Interviewer: What surface of the target does the binder cover?

Designer: A largely helical patch, with adjoining loops, on a Rap1a/Tai family immunity protein from Pseudomonas. It mixes aromatic and aliphatic side chains with charged ones. Every structure and binding outcome here is computed, and none comes from measurement.

Interviewer: The target sequence is: MKAGIAAVVALVTSLGGANALADGNELLKQCQAMITFIDSDGKEGGGYGPGYCMGVLSGVTSLRGITNPTFPREYQTCLPTPAPPNIQAARIAVKFMKAYPEKLNLDDGLLVLMALQKAFPCKK

The starting binder, a nanobody numbered sequentially along its chain, is: QVQLQESGGGLVQAGGSLRLSCAVSGIIFPLAVLYWYRQAPGKQRELVAIITLFGRTQYADSAKGRFTISRDNTKNTVYLQMDNLKPEDTAVYYCNAFDPYDDYWGQGTQVTVSS

A model of the two together, with the target as the first chain:
Amino acid sequence: MKAGIAAVVALVTSLGGANALADGNELLKQCQAMITFIDSDGKEGGGYGPGYCMGVLSGVTSLRGITNPTFPREYQTCLPTPAPPNIQAARIAVKFMKAYPEKLNLDDGLLVLMALQKAFPCKK
Amino acid sequence: QVQLQESGGGLVQAGGSLRLSCAVSGIIFPLAVLYWYRQAPGKQRELVAIITLFGRTQYADSAKGRFTISRDNTKNTVYLQMDNLKPEDTAVYYCNAFDPYDDYWGQGTQVTVSS
Repeated sequence: MKAGIAAVVALVTSLGGANALADGNELLKQCQAMITFIDSDGKEGGGYGPGYCMGVLSGVTSLRGITNPTFPREYQTCLPTPAPPNIQAARIAVKFMKAYPEKLNLDDGLLVLMALQKAFPCKK
Repeated sequence: QVQLQESGGGLVQAGGSLRLSCAVSGIIFPLAVLYWYRQAPGKQRELVAIITLFGRTQYADSAKGRFTISRDNTKNTVYLQMDNLKPEDTAVYYCNAFDPYDDYWGQGTQVTVSS
């Protein structure tokens, strides 16, 4: 347990701690890791990212029964039938976040909500 | 059409206070995320504060403990209370509203803090 092992543990702990802040910077990083993992057939990416990305996406989509009735029609989401696969939702979220780099300090769930509102608006 | 109108800027001595206001029209204001940004001459625009539609606030490190963002959904207005102002706070301050369809910018208001 020399200085090299202590340095590795400290580095991993620092990255893990920073990654738990739940903003758009973290979500973008982790959803990109998920997309890379899927697109490389598991050869690259992965790790923490797929679980984190999927968790935020699933959480936001599962609350639509509450959020849709609360919002006016212009802000409601109308998912296609069948619902988009999780990888498609991840690509949508990444596209939205990349379009708004100055907004990445916003809560990750709010960015996902807005990405879905833009991608799947209800008909007027 | 969406309009953002900042007010409340001006010249103030170091240690003083200012309250910026931004009146917003043309969006569903209660459902927008509201921001204050600033840009000093020759520098990149930087975040100052965020207030979400749920009332959660976030501040840049330079603003924490001195600045307070708030919103009044009955007046469609977002505020930035700036206390203990320093010369390095001198900048043009921009109001910004963000919804699923775009982000919307005000024209900016000048804040100048003399030493």

Can you tell me whether F to L at position 98, with D to F at position 99, improves or worsens binding?

Designer: It is predicted to worsen it greatly. In the baseline, our best design so far, CDR3 residue F98 nestles among target F96, Y100, K103, L106, L111 and M114, while binder D99 hydrogen-bonds to target Y75. The mutant has no reliable placement. Losing the ring, the hydrogen bond or both could be responsible.

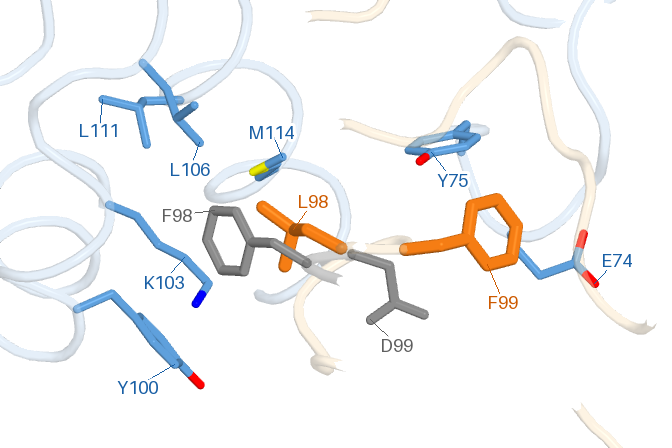
F to L at position 98 and D to F at position 99 near target Y75, Y100, K103 and M114, with old side chains gray, new ones orange and target residues blue. Dashes in these pictures mark polar contacts in a single prediction; some don't hold up in repeat predictions, and the text doesn't count them.

Interviewer: Does R to S at position 56 reduce binding?

Designer: No, predicted binding holds. CDR2 residue R56 forms a salt bridge with target D107, whereas serine makes no lasting contact. Binder D103 also loses its bridge to target K103, so neither pairing seems essential here. We keep the baseline.

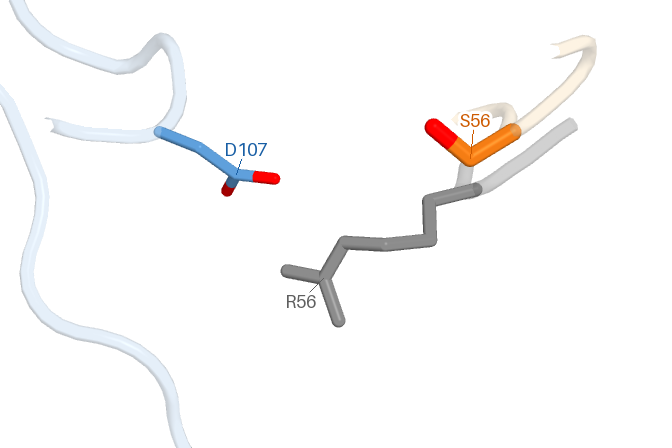
R to S at position 56, beside target D107.

Interviewer: Which way does affinity shift with F to Y at position 98 and D to N at position 102?

Designer: Downward; it likely drops sharply, and the complex becomes uncertain. Binder D102 only grazes target Y100, while F98 lies in a largely hydrophobic pocket. An added hydroxyl may fit poorly there, though the pair doesn't isolate that.

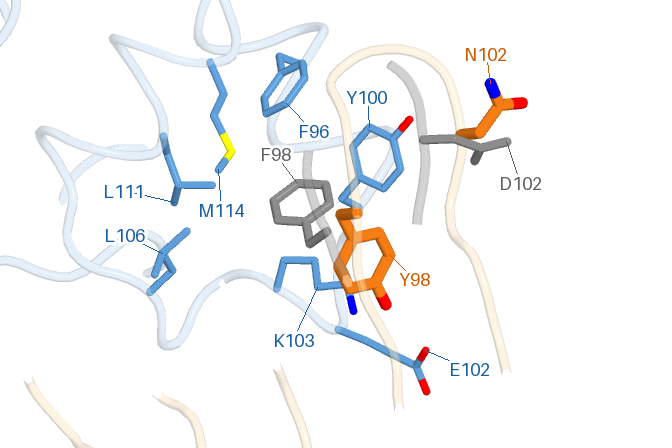
F to Y at position 98 and D to N at position 102, overlaid on the earlier pose near target F96, Y100 and E102.

Interviewer: Does D to S at position 103 improve or worsen binding?

Designer: It worsens predicted binding severely, leaving no dependable pose. CDR3 residue D103 touches target Y100 and pairs with target K103, despite the like charge of target E102 nearby. That bridge disappears harmlessly in the position 56 mutant, so the aspartate may also help shape the loop.

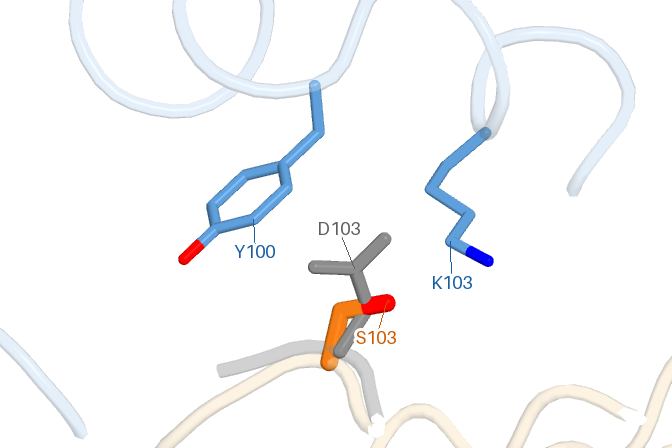
D to S at position 103, overlaid on the earlier pose beside target Y100 and K103.

Interviewer: Does P to T at position 100 reduce binding?

Designer: No, it is expected to hold. CDR3 residue P100 rests against target Y75, M114 and Q117. Threonine keeps those contacts, reaches target K118 and hydrogen-bonds to Q117, but the binder's framework loses polar contacts with target E102. Gains and losses may cancel, and proline stays.

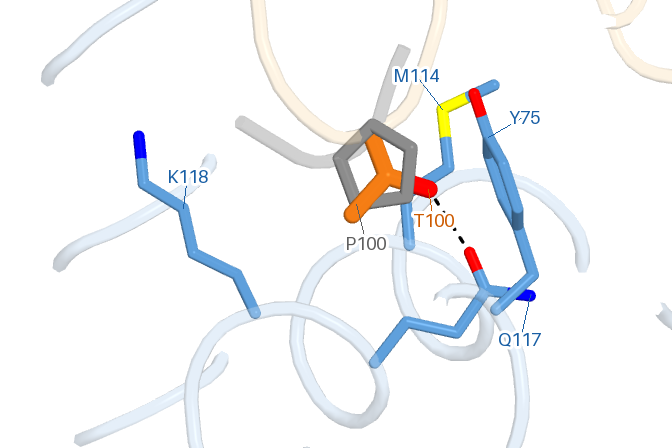
P to T at position 100, among target Y75, M114, Q117 and K118.

Interviewer: Predict how I to D at position 28 shifts affinity.

Designer: Upward; affinity likely rises. CDR1 residue I28 lies against target P72 and Y75, whereas aspartate forms a salt bridge with target R73. The pose shifts too, bringing binder F54 against target Y75 and L113, so the gain may reflect both the charge pair and the new seating. This becomes the baseline.

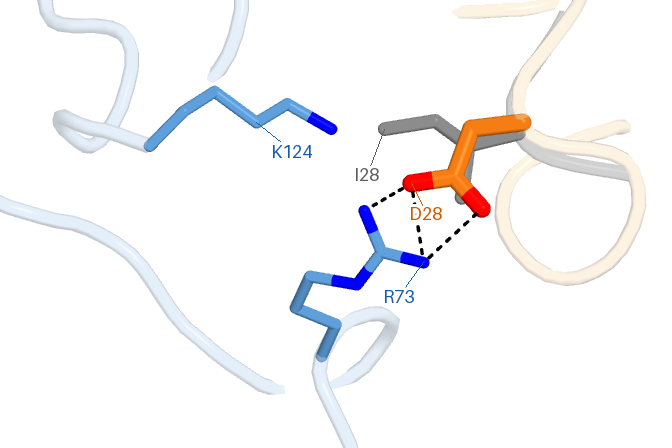
I to D at position 28 near target R73 and K124, with the old binder overlaid on the new pose.

Interviewer: Is binding better or worse with F to Y at position 98 and Y to Q at position 101?

Designer: Much worse in the prediction, with no convincing complex. Binder F98 still occupies its pocket in the baseline, and CDR3 residue Y101 leans on target K118. Both mutants with tyrosine at 98 fare badly, which casts suspicion on the hydroxyl, but each carries another substitution.

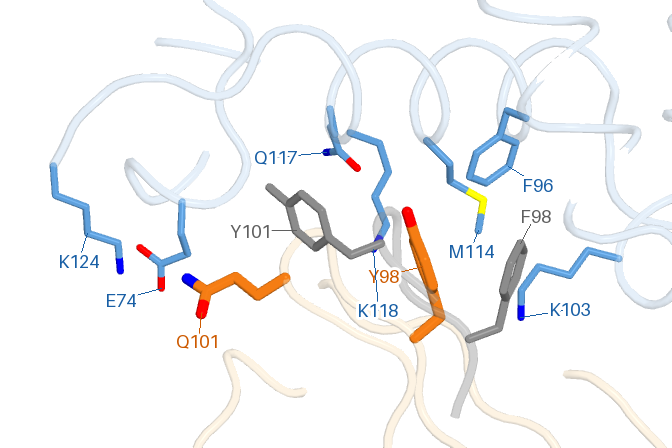
F to Y at position 98 and Y to Q at position 101, near target F96, K103, M114 and K118.

Interviewer: Does P to L at position 100, with Y to L at position 101, reduce binding?

Designer: Yes, a large reduction is predicted. Binder P100 contacts target M114, Q117 and K118, and binder Y101 also meets K118. With two leucines, the placement is unreliable. Threonine is tolerated at 100 in the starting design, so leucine's bulk or the missing aromatic ring may matter more than losing proline.

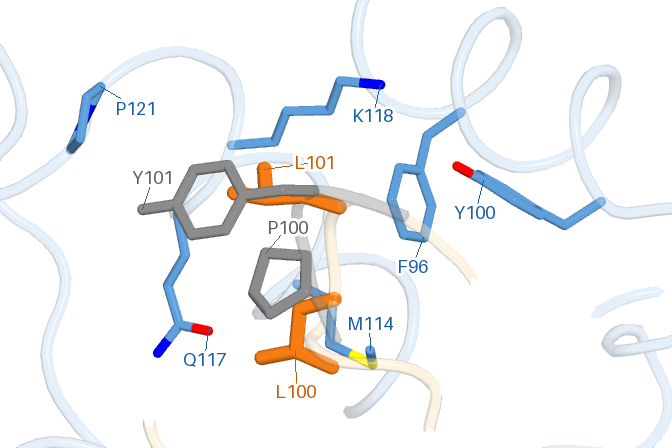
P to L at position 100 and Y to L at position 101, overlaid on the earlier pose near target M114, Q117 and K118.

Interviewer: In which direction does F to D at position 54 move affinity?

Designer: Downward; it likely falls steeply. CDR2 residue F54 sits against target Y75, L110 and L113, and the mutant finds no trustworthy pose. Aspartate probably covers too little of that greasy surface, and burying its charge would be costly.

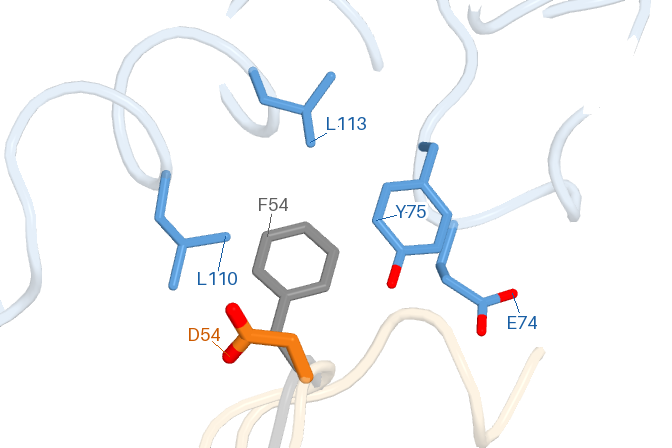
F to D at position 54, overlaid on the earlier pose near target Y75, L110 and L113.

Interviewer: Does L to G at position 31, with Y to L at position 101, help or hurt binding?

Designer: It is predicted to hurt badly, and the docking becomes doubtful. CDR1 residue L31 touches target R73 and E74; glycine removes that side chain and may loosen the loop. Binder Y101 also gives up the ring that meets target K118. Either could be the cause.

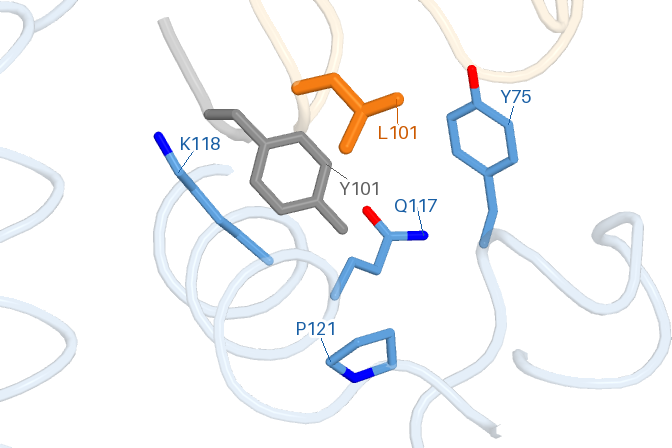
Y to L at position 101, near target Y75, Q117, K118 and P121.

Interviewer: Does F to N at position 54 reduce binding?

Designer: Yes, modelled binding falls heavily, again without a secure pose. Asparagine is uncharged, so charge alone can't explain the aspartate result. Both small polar residues probably fail to replace the ring's contact with target Y75, L110 and L113.

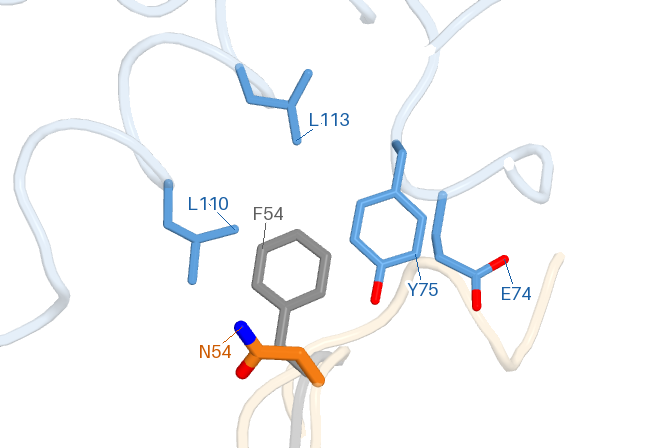
F to N at position 54, overlaid on the earlier pose near target Y75, L110 and L113.

Interviewer: Predict the shift from D to Y at position 28, together with F to Y at position 54.

Designer: Upward; affinity likely rises a great deal. Binder position 28 trades its bridge to target R73 for contact with target P72 and Y75, plus a backbone hydrogen bond to Y75. Binder Y54 leaves target Y75 and L113, stays against L110 and hydrogen-bonds to D107. Tyrosine's ring and hydroxyl seem suited to that boundary between greasy and charged surface. The credit can't be divided, and both enter the baseline.

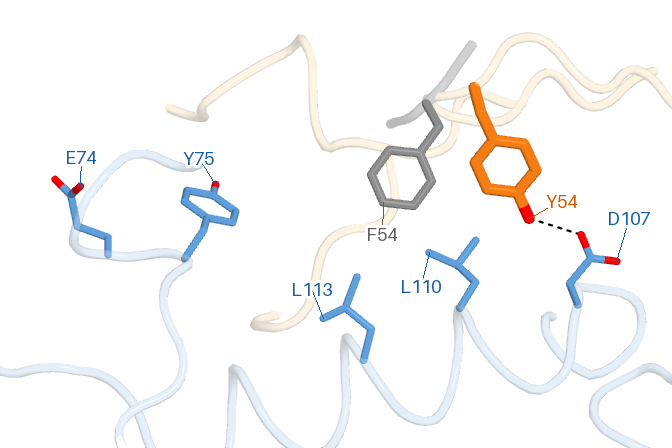
F to Y at position 54, near target Y75, D107, L110 and L113.

Interviewer: Can you tell me whether D to G at position 102 improves or worsens binding?

Designer: It improves predicted binding. Both residues merely brush target Y100, but neighbouring binder Y101 gains contact with target Y75 and a hydrogen bond to the backbone of target Q117. Glycine may let CDR3 settle better, and it removes a negative charge. We carry it forward.

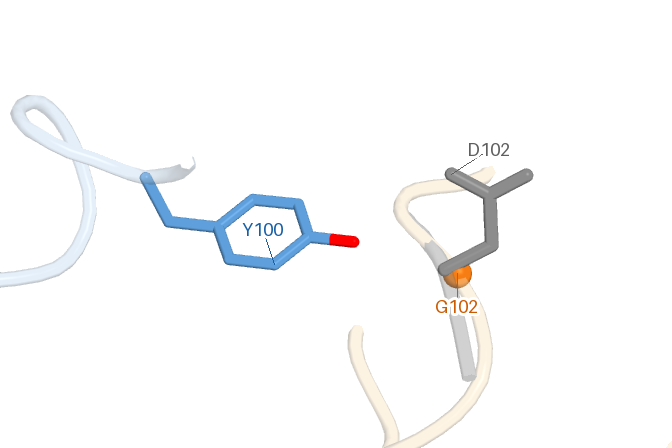
D to G at position 102, beside target Y100.

Interviewer: Does Y to V at position 35 reduce binding?

Designer: No, computed binding holds. Binder Y35, at the end of CDR1, lies against target K103, which valine hardly reaches. Framework residues may compensate: binder Y37 gains a hydrogen bond to that lysine, and binder R45 a salt bridge to target E102. The baseline stands.

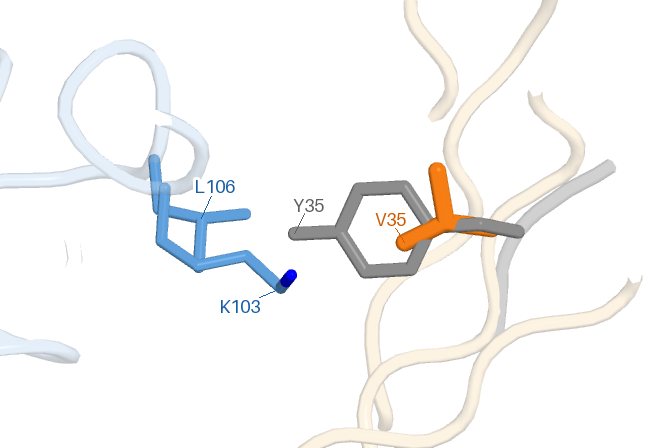
Y to V at position 35, near target K103 and L106.

Interviewer: Which way does Y to R at position 54 shift affinity?

Designer: Downward; affinity likely drops. Arginine could in principle pair with target D107, but it makes no persistent contact. The tyrosine's hydrogen bond to D107 and its contact with target L110 both go.

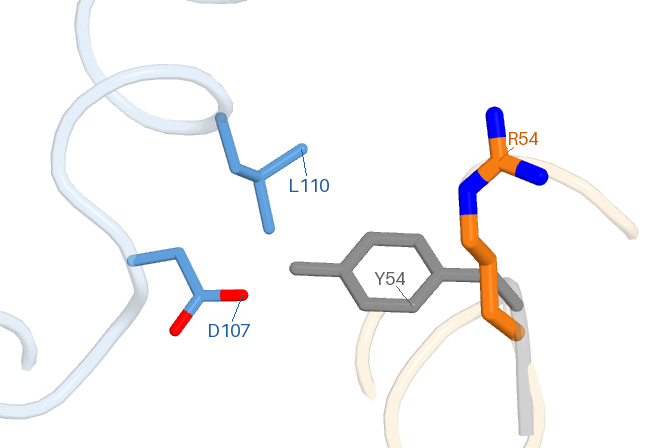
Y to R at position 54, beside target D107 and L110.

Interviewer: Does Y to K at position 54 improve or worsen binding?

Designer: It is expected to worsen it. Lysine likewise fails to hold either target D107 or L110. Together, the mutants at this position suggest that an aromatic ring serves better than a flexible chain with a complementary charge.

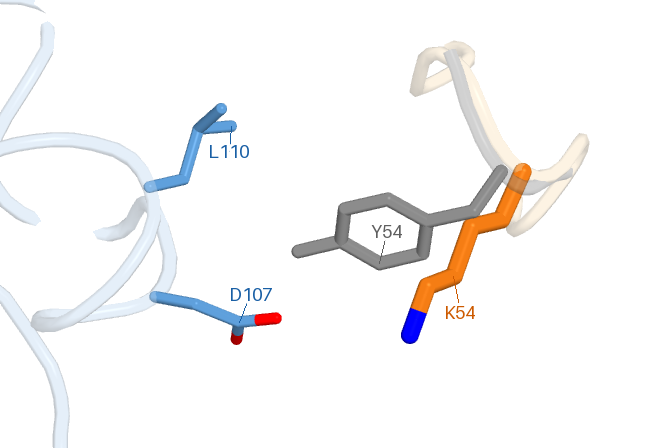
Y to K at position 54, beside target D107 and L110.

Interviewer: Does I to L at position 50 reduce binding?

Designer: No, it holds in the prediction. CDR2 residue I50 skims target N105 and L106. Leucine meets L106 more fully, and binder Q58 gains a hydrogen bond to N105, yet those additions bring no clear benefit. Isoleucine stays.

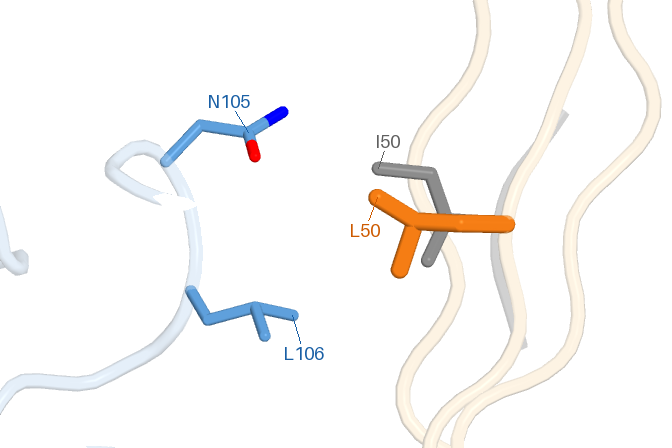
I to L at position 50, beside target N105 and L106.

Interviewer: Predict the shift from L to A at position 31, with T to I at position 57.

Designer: Upward; affinity likely rises. Alanine keeps the leucine's contacts with target F71 and Y75, and binder L53 now reaches F71, perhaps because the smaller residue makes room. CDR2 position 57 has no regular target contact before or after, but an indirect effect remains possible. Both substitutions join the baseline.

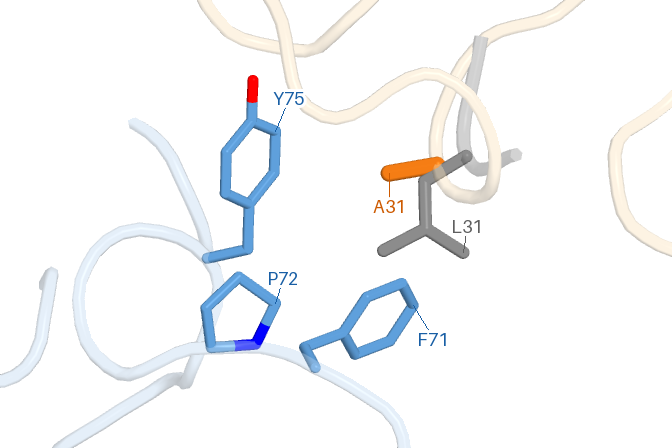
L to A at position 31, near target F71, P72 and Y75.

Interviewer: Is binding better or worse with Y to I at position 28?

Designer: Worse, by the prediction. Binder Y28 spans target F71, P72 and Y75, and its backbone hydrogen-bonds to Y75. Isoleucine retains contact with P72 and Y75 but loses F71 and the hydrogen bond. This single substitution supports a contribution from tyrosine itself, probably through its broader surface.

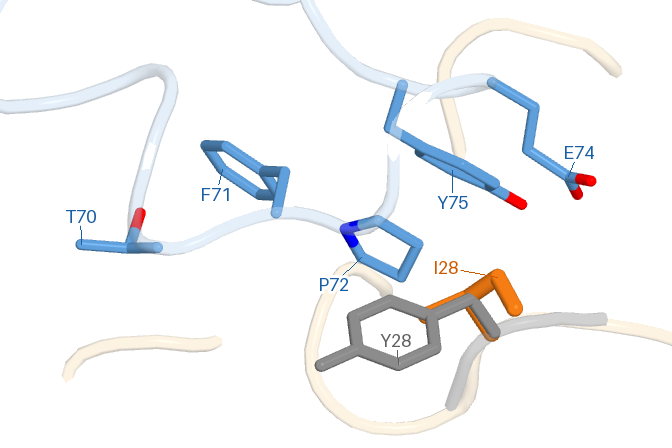
Y to I at position 28, near target F71, P72 and Y75.

Interviewer: Which design comes out best overall?

Designer: The standing baseline, with Y28, A31, Y54, I57 and G102. It is predicted to bind far better than the start, with a confidently modelled interface. Its sequence is: QVQLQESGGGLVQAGGSLRLSCAVSGIYFPAAVLYWYRQAPGKQRELVAIITLYGRIQYADSAKGRFTISRDNTKNTVYLQMDNLKPEDTAVYYCNAFDPYGDYWGQGTQVTVSS

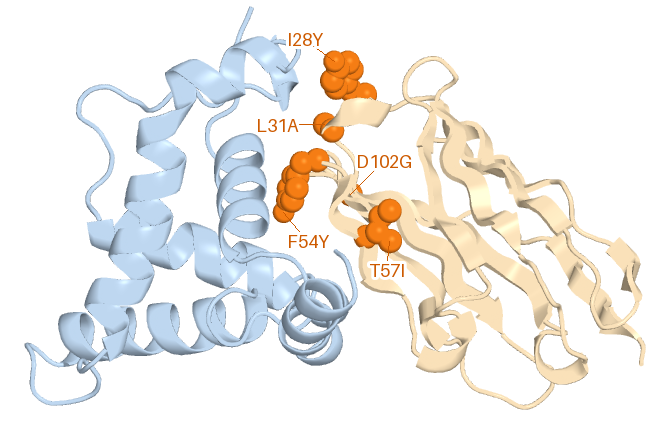
The whole final complex, with the target pale blue, the binder pale orange and side chains that differ from the start as orange spheres.

Interviewer: What does this target want from a binder?

Designer: The predictions favor aromatic side chains at three sites. Binder Y28 covers target F71, P72 and Y75, with a small A31 alongside. Binder Y54 rests on target L110 and hydrogen-bonds to D107. Binder F98 fills the pocket around target F96, Y100, L106 and M114.

In the rest of CDR3, they favor aspartate at 103 facing target K103, glycine at 102, and proline or threonine at 100. Binder positions 35, 50 and 56 tolerate the substitutions tried.

Avoid small polar or positively charged residues at binder position 54, and serine at 103. Be wary of replacing binder F98, D99 or Y101, or putting glycine at 31: every such mutant has much weaker predicted binding, although each carries two substitutions, so the individual costs remain uncertain.